# A nanobody against a Bacillaceae thioredoxin domain

A glutamate stands out from one helix of this site, its negative charge flanked by a greasy isoleucine and valine. The target is a thioredoxin domain-containing protein from Bacillaceae, and the binder is a nanobody. All structures and binding changes here come from computation, and none has been measured in the lab.

Target sequence: MNNQTTINKAIYTFTPLCGTCQLAGKMLDIAKEVLPNASLEKVNLNYAKELAEEYQIQSVPCLILIKDNQPIEKIYAFHSVPYLVDQLKRITE

Starting nanobody: QVQLVESGGGLVQAGGSLRLSCAASESISSLFLIGWFRQAPGPEREFVATIFIGDGKIYYRNSVKGRFTISRDNAKNTVYLQMNNMKPEDTAVYYCAAIKLDARDPVTYTKYWGQGTQVTVSS

Predicted structure:
């Protein structure tokens, strides 16, 4: 098994019944239009309980930043598209 | 529908400067963001510089910081990219792009692209 892959990515967690997740997801979509090379994965947390336990996710929406295989931040307050571009740059450039 | 027309591309020697212009068919103030992307030979367009219209926040690709400056002239509905101290790796087709939010549907947006202008930096 080859374990030399370095992972830099963002994981956006949501649920379909989350009232604020639709807007948060749209904000991330626009941020990714600014940074098309950003690695962004969207995860429906209803089908990913192991992820919720691993990262101790307390609520949705949540954006997890992973740099060099390490979670460097969990973000629950999305603020603005410019703020999200700042956050995605941390794991992209 | 927003139309974007780029101009100012061309051939420049390394260390030289160019200024790109992007004329928009409607007011810049109606856009959510506007900026510049580029595509070198290879698979992907990459971010160069963007202005968020509401708060005026500006972002640059790290490799162009200090060399490139994005600016706008609202009276002319035009955005500029001043490119100084140019390098061969800056050679690309440069695209103006904008995002407009739907006023009636906050979850919908449209991205507009210009046709592109070639910039070639000779060594």

Residues are numbered sequentially along each chain, without an antibody numbering scheme. The glutamate is the target's Glu33, on a helix running from Gln22 to Val34. A second target helix contributes Val81, Pro82, Val85, Asp86 and Lys89. Every substitution is in the binder, and each candidate is compared with the template, the best design so far.

## The binder's loops across both helices

In CDR1, the binder's Leu33 only grazes the target's Ile30 and Val34, while in CDR3, Val107 rests on the target's Gln22 and Lys26. What does L33F/V107L do? It comes out ahead in the prediction and becomes the template. The binder's Phe33 and nearby Phe52 now pack against the target's Val34, and Leu107 lies on the target's Leu23 and Lys26. Larger hydrophobic side chains probably close gaps, though neither substitution can be credited alone.

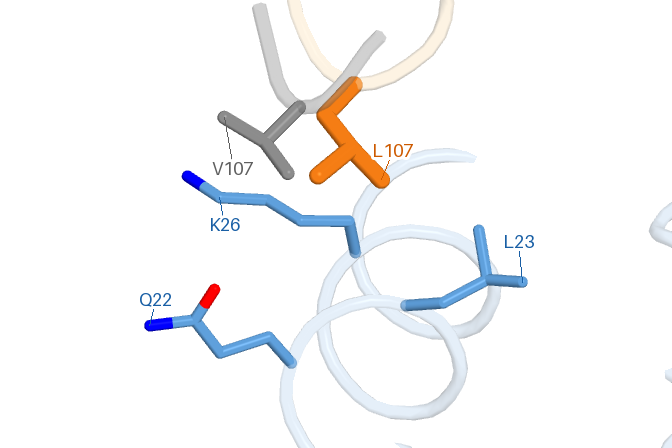
V107L beside the target's Gln22, Leu23 and Lys26, with the old side chain in gray, the new one in orange and target residues in blue. Here and below, any dashes link polar atoms that lie close in one sampled model; only those that persist from model to model count as bonds in the text.

Phe52 in CDR2 covers the target's Val34, Val81, Pro82 and Val85, and Lys111 in CDR3 makes a salt bridge and a backbone hydrogen bond with the target's Glu33. How does F52M/K111Y fare? The predicted effect is strongly negative, and the template stays. No reliable binding arrangement emerges, so there are no new contacts to read. Losing the ring, the charge pair or both could be responsible.

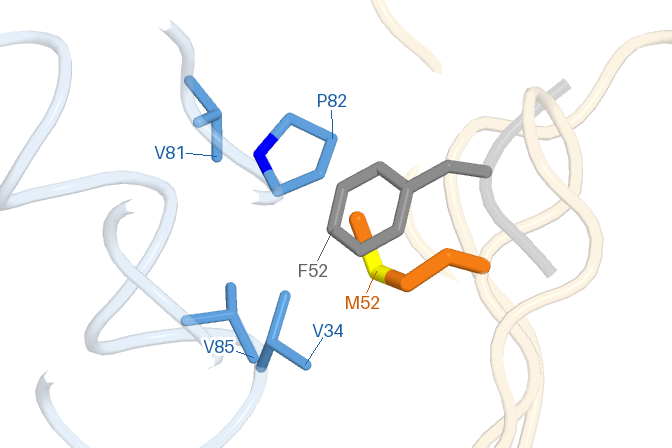
F52M with the target's Val34, Val81, Pro82 and Val85.

The binder's Phe32, in CDR1, touches the target's Ile30 and Val81, linking the two helices. What follows from F32S? It is predicted to be harmful and is dropped. Serine keeps no lasting contact with the target, and although the binder's Thr50 now meets Val34, a small polar group seems a poor replacement for a ring on this nonpolar surface.

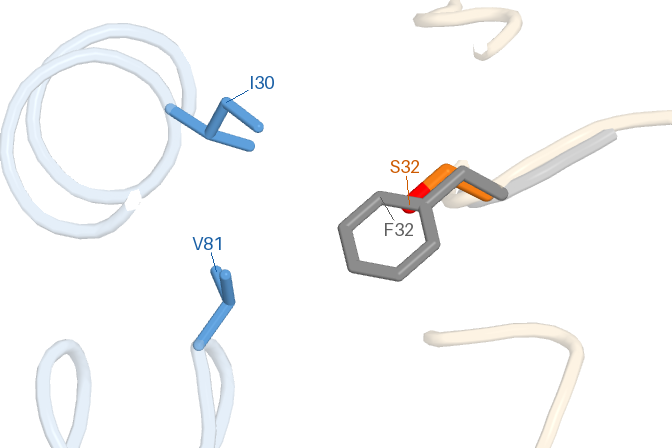
F32S with the target's Ile30 and Val81.

Pro106 in CDR3 has no consistent contact with the target. Does P106A matter? It is predicted to be neutral and is not kept. Alanine also stays clear of the target, and the loop apparently manages without proline's rigidity.

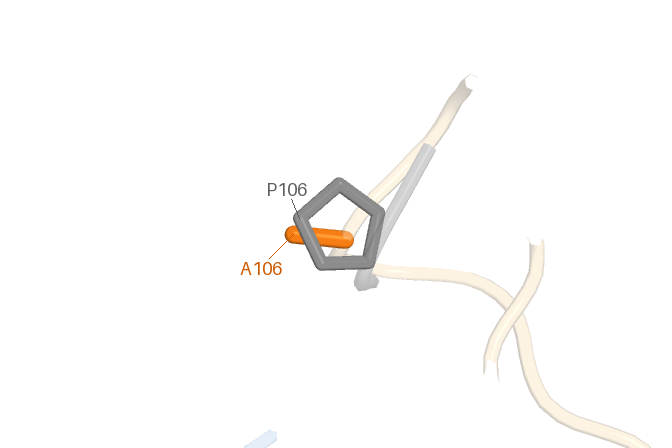
P106A, with no target residue near enough to draw.

## CDR2 and the helix bearing Pro82

The binder's Tyr59 lies on the target's Pro82, Val85 and Asp86, hydrogen bonding to Asp86 and the Pro82 backbone. What happens with Y59I? The candidate comes out far ahead in the prediction and is the new template. Isoleucine gives up those hydrogen bonds and packs on the target's Pro82, Val85 and Lys89. The binder's Lys57 also reaches Pro82, while Phe52 leaves Val85. A compact, branched side chain may fit this helix closely enough to outweigh the lost polar contacts.

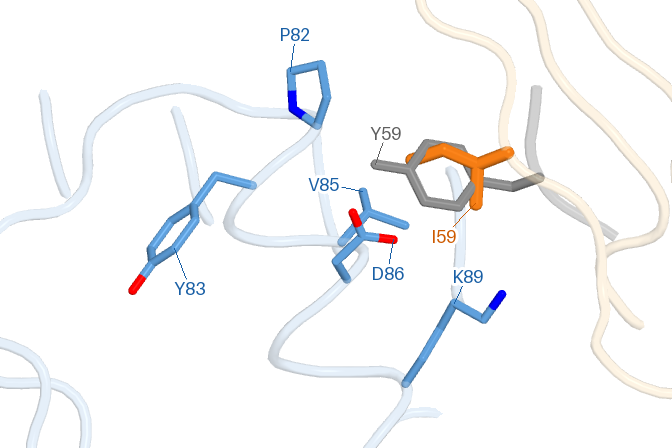
Y59I with the target's Pro82, Tyr83, Val85, Asp86 and Lys89.

The binder's Phe52 now touches the target's Val34, Val81 and Pro82, whereas Thr108 in CDR3 makes no regular contact. Where does F52L/T108S land? It falls far behind in the prediction and is discarded. Leu52 retains only Pro82, and Ser108 stays away from the target. The lost valine packing is the likelier cause, but this pair cannot separate the two changes.

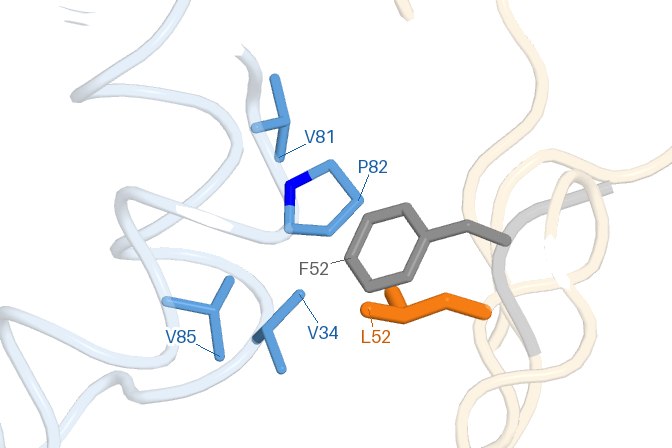
F52L with the target's Val34, Val81, Pro82 and Val85.

## CDR1, CDR3 and the helix bearing Glu33

The binder's Leu31 is next to Phe32 but has no stable hold on the target. What does a ring do here, in L31F? It is predicted to be harmless, with no gain, so leucine stays. Phenylalanine finds no partner either, which suggests this position lies outside the interface.

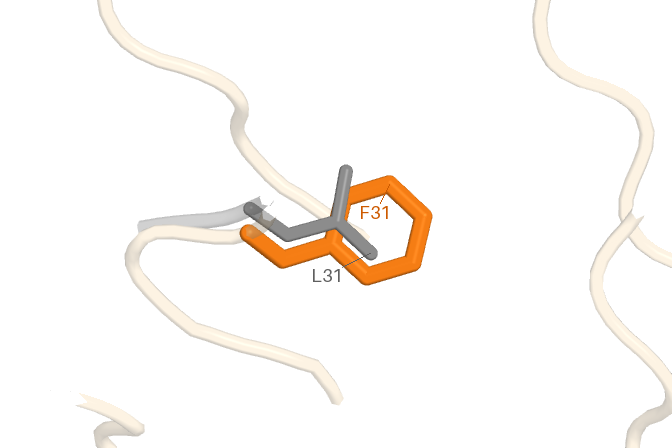
L31F, with no target residue close enough to show.

Tyr109 in CDR3 sits against the target's Lys26, Ile30 and Glu33 and hydrogen bonds to Glu33. How does Y109H compare? The two are level in the prediction, and the template keeps tyrosine. Histidine packs on Ile30 and Glu33 and hydrogen bonds to Lys26 and Glu33, while the binder's Leu107 gains a backbone hydrogen bond to Lys26. Either polar ring appears able to serve this mixed surface.

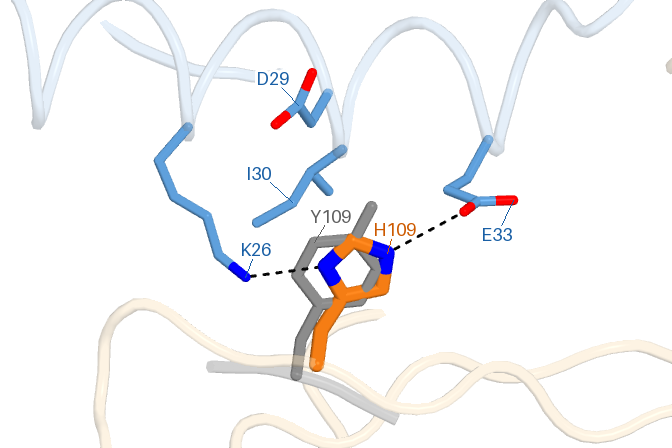
Y109H with the target's Lys26, Asp29, Ile30 and Glu33.

The binder's Phe33 leans on the target's Glu33 and Val34. What comes of placing a positive charge there with F33R? It is predicted to be highly deleterious and is rejected. Arginine does form a salt bridge with Glu33, but the binder shifts. Its framework residues Phe37, Glu44 and Phe47 lose their packing on the target's Val34, Asn37 and Leu35, respectively. Accommodating the long, charged side chain probably costs more than the bridge returns.

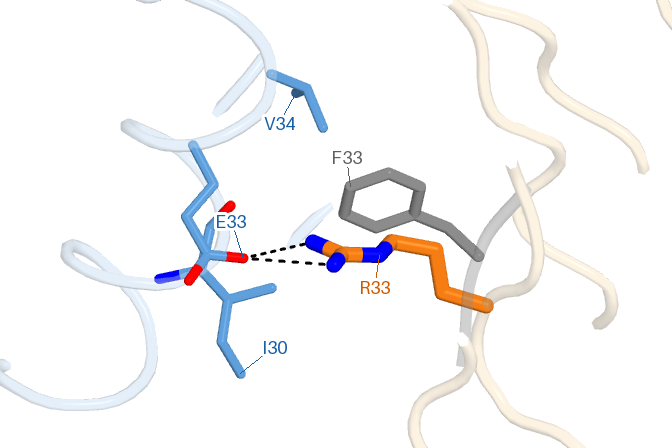
F33R with the target's Ile30, Glu33 and Val34.

With the binder's Phe33 still against the target's Glu33 and Val34, what about the smaller, uncharged F33N? This is predicted to be neutral and is not adopted. Asparagine just brushes Val34, and some framework packing is lost, so the contacts do not readily explain the tie. The ring seems dispensable, and arginine's trouble more likely lies in its length or charge.

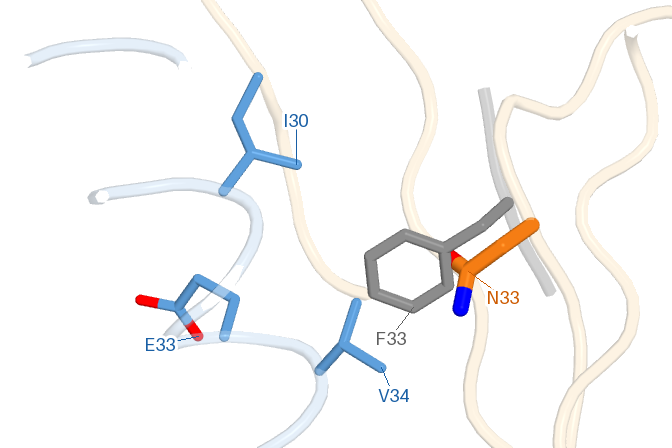
F33N with the target's Ile30, Glu33 and Val34.

## CDR2 and CDR3 on either side of the site

Lys57 in CDR2 packs on the target's Pro82 and forms a salt bridge with its Asp86. What is the effect of K57Q? The prediction hardly moves, and lysine remains. Glutamine keeps the Pro82 contact without the bridge, so that charge pair probably contributes little, as is common where water can reach.

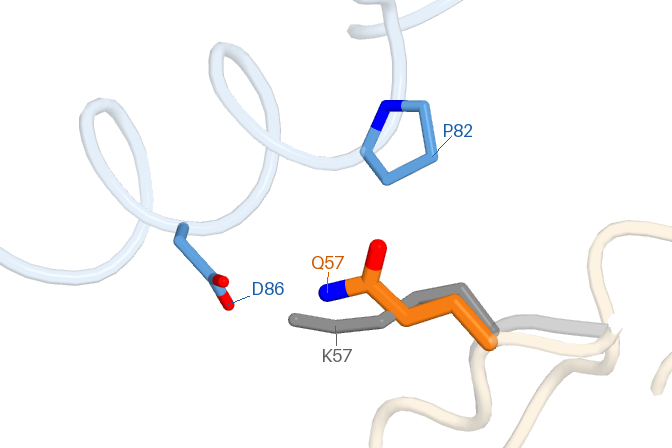
K57Q with the target's Pro82 and Asp86.

Ile99 in CDR3 contacts only the target's Glu33. Does moving the side chain's branch point, through I99L, change anything? It is predicted to be beneficial and joins the template. Leucine keeps Glu33 and also reaches the target's Ile30. Branching farther from the backbone apparently brings its methyl groups up to the hydrophobic surface.

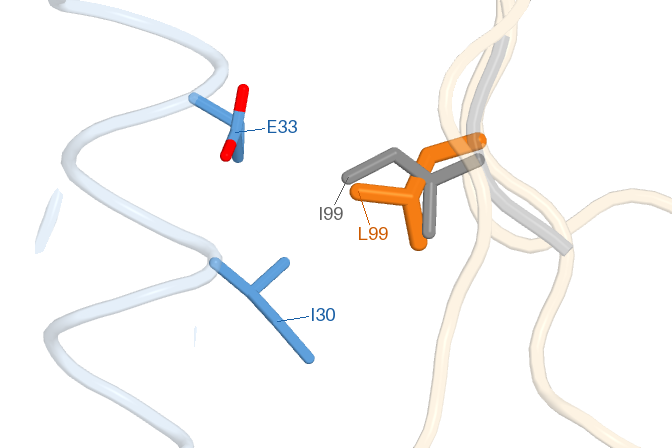
I99L with the target's Ile30 and Glu33.

Asp55 in CDR2 sits at the fringe of the target's Pro82. How does the hydrophobic D55L do? It is predicted to be neutral and is left out. Leucine packs on Pro82, but the binder's Lys57 loses its bridge to the target's Asp86, and the binder's Lys65 nears the like-charged Lys89 of the target. Small gains and losses may cancel.

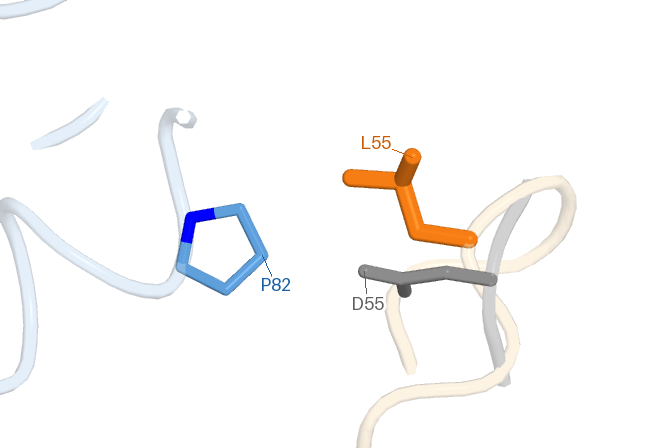
D55L with the target's Pro82.

The binder's Asp55 still only skims the target's Pro82, while its Leu99 rests on the target's Ile30 and Glu33. What does D55S/L99R bring? The predicted effect is sharply negative, and neither change is kept. Ser55 is as marginal as the aspartate. Arg99 touches Ile30 and pairs with Glu33, but it also approaches the target's positive Lys26, and the binder's Phe33 and Phe37 come off Val34. Repulsion and disturbed packing make arginine the likelier culprit, although it is not tested alone.

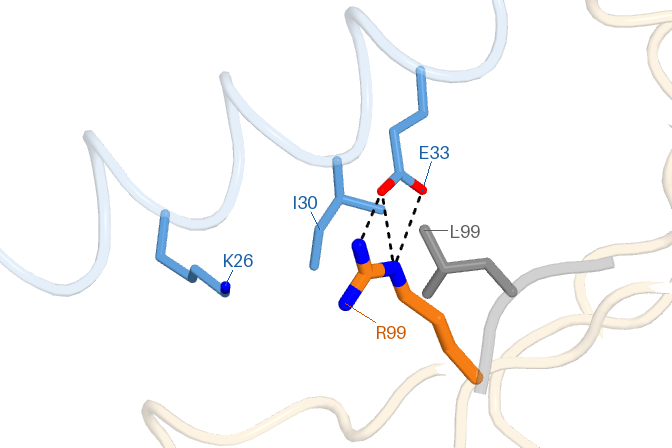
L99R with the target's Lys26, Ile30 and Glu33.

The binder's Phe52 continues to span the target's Val34, Val81 and Pro82. What does F52L do by itself? It comes out far behind in the prediction, so phenylalanine stays. Leucine again holds only Pro82, and the binder's Lys57 and Ile59 slip off that proline. New contacts from its Thr50 and Asp55 do not compensate. This substitution is enough to account for the predicted loss with F52L/T108S, and it suggests that the broad ring is needed to reach both helices.

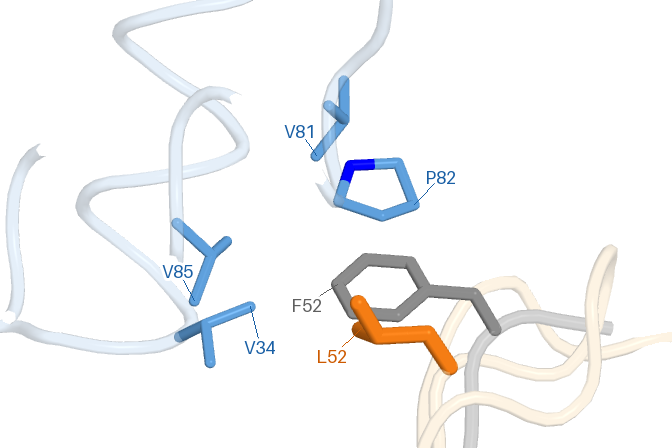
F52L with the target's Val34, Val81, Pro82 and Val85.

Back at the binder's Asp55, on the margin of the target's Pro82, how does the flexible D55M perform? It is predicted to be harmless but no better, and is passed over. Methionine packs on Pro82 as leucine does, suggesting that extra contact at this edge is worth little.

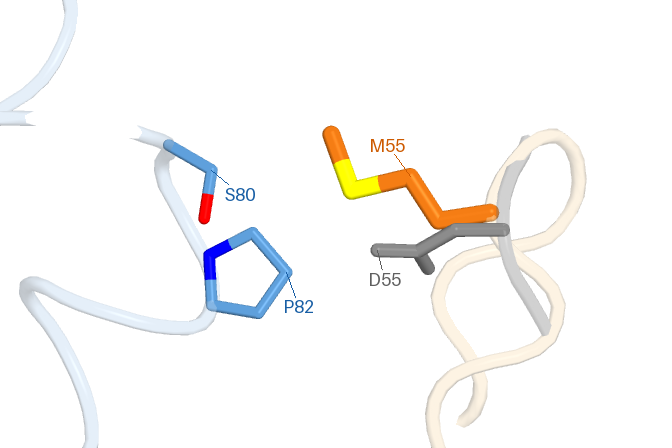
D55M with the target's Ser80 and Pro82.

Leu107 in CDR3 lies along the target's Gln22, Leu23 and Lys26. What happens with L107Y? It draws level in the prediction, and the template is unchanged. Tyrosine keeps Leu23 and Lys26 but loses Gln22, so this end of the site seems to accept a ring without rewarding it.

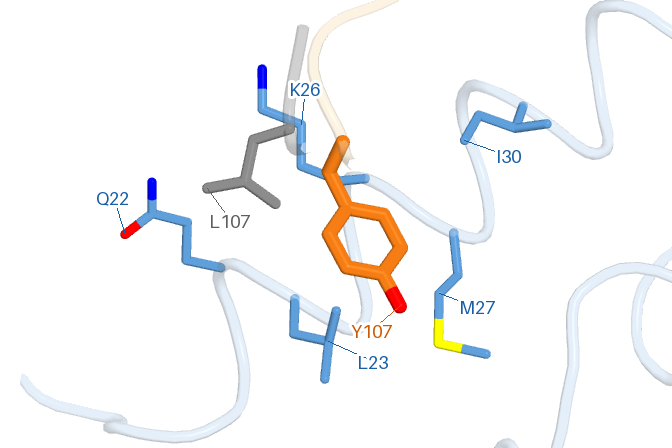
L107Y with the target's Gln22, Leu23, Lys26, Met27 and Ile30.

## What the target wants

The best design carries L33F/Y59I/I99L/V107L. It comes out far ahead of the starting nanobody in the prediction, with a confidently modelled interface.

Final nanobody: QVQLVESGGGLVQAGGSLRLSCAASESISSLFFIGWFRQAPGPEREFVATIFIGDGKIIYRNSVKGRFTISRDNAKNTVYLQMNNMKPEDTAVYYCAALKLDARDPLTYTKYWGQGTQVTVSS

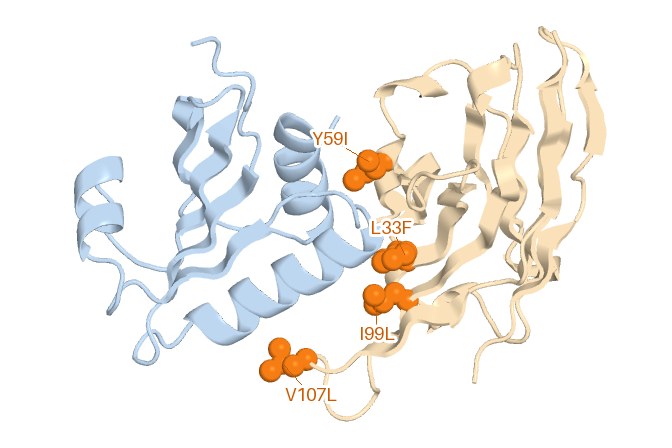
The final complex, with the target in pale blue, the binder in pale orange and side chains that differ from the start as orange spheres.

The predictions favor close hydrophobic packing over the target's Ile30, Val34, Val81, Pro82 and Val85. In the binder, that means phenylalanine at 52 and 32, isoleucine rather than tyrosine at 59, and leucine at 99. Leucine or tyrosine suits 107, and a polar ring suits 109. The binder's Lys111 pairs with the target's Glu33, while its Tyr60 and Asn62 hydrogen bond to the target's Lys89 and Glu93, though their individual worth is untested.

Binder positions 31, 55, 57 and 106 tolerate the single substitutions tried, and 33 accepts phenylalanine or asparagine. The predictions argue against shrinking the rings at 32 and 52, and against reaching for the target's Glu33 with arginine at 33 or, less certainly, at 99. In both arginine candidates, the new salt bridge comes at the expense of packing on the target's Val34.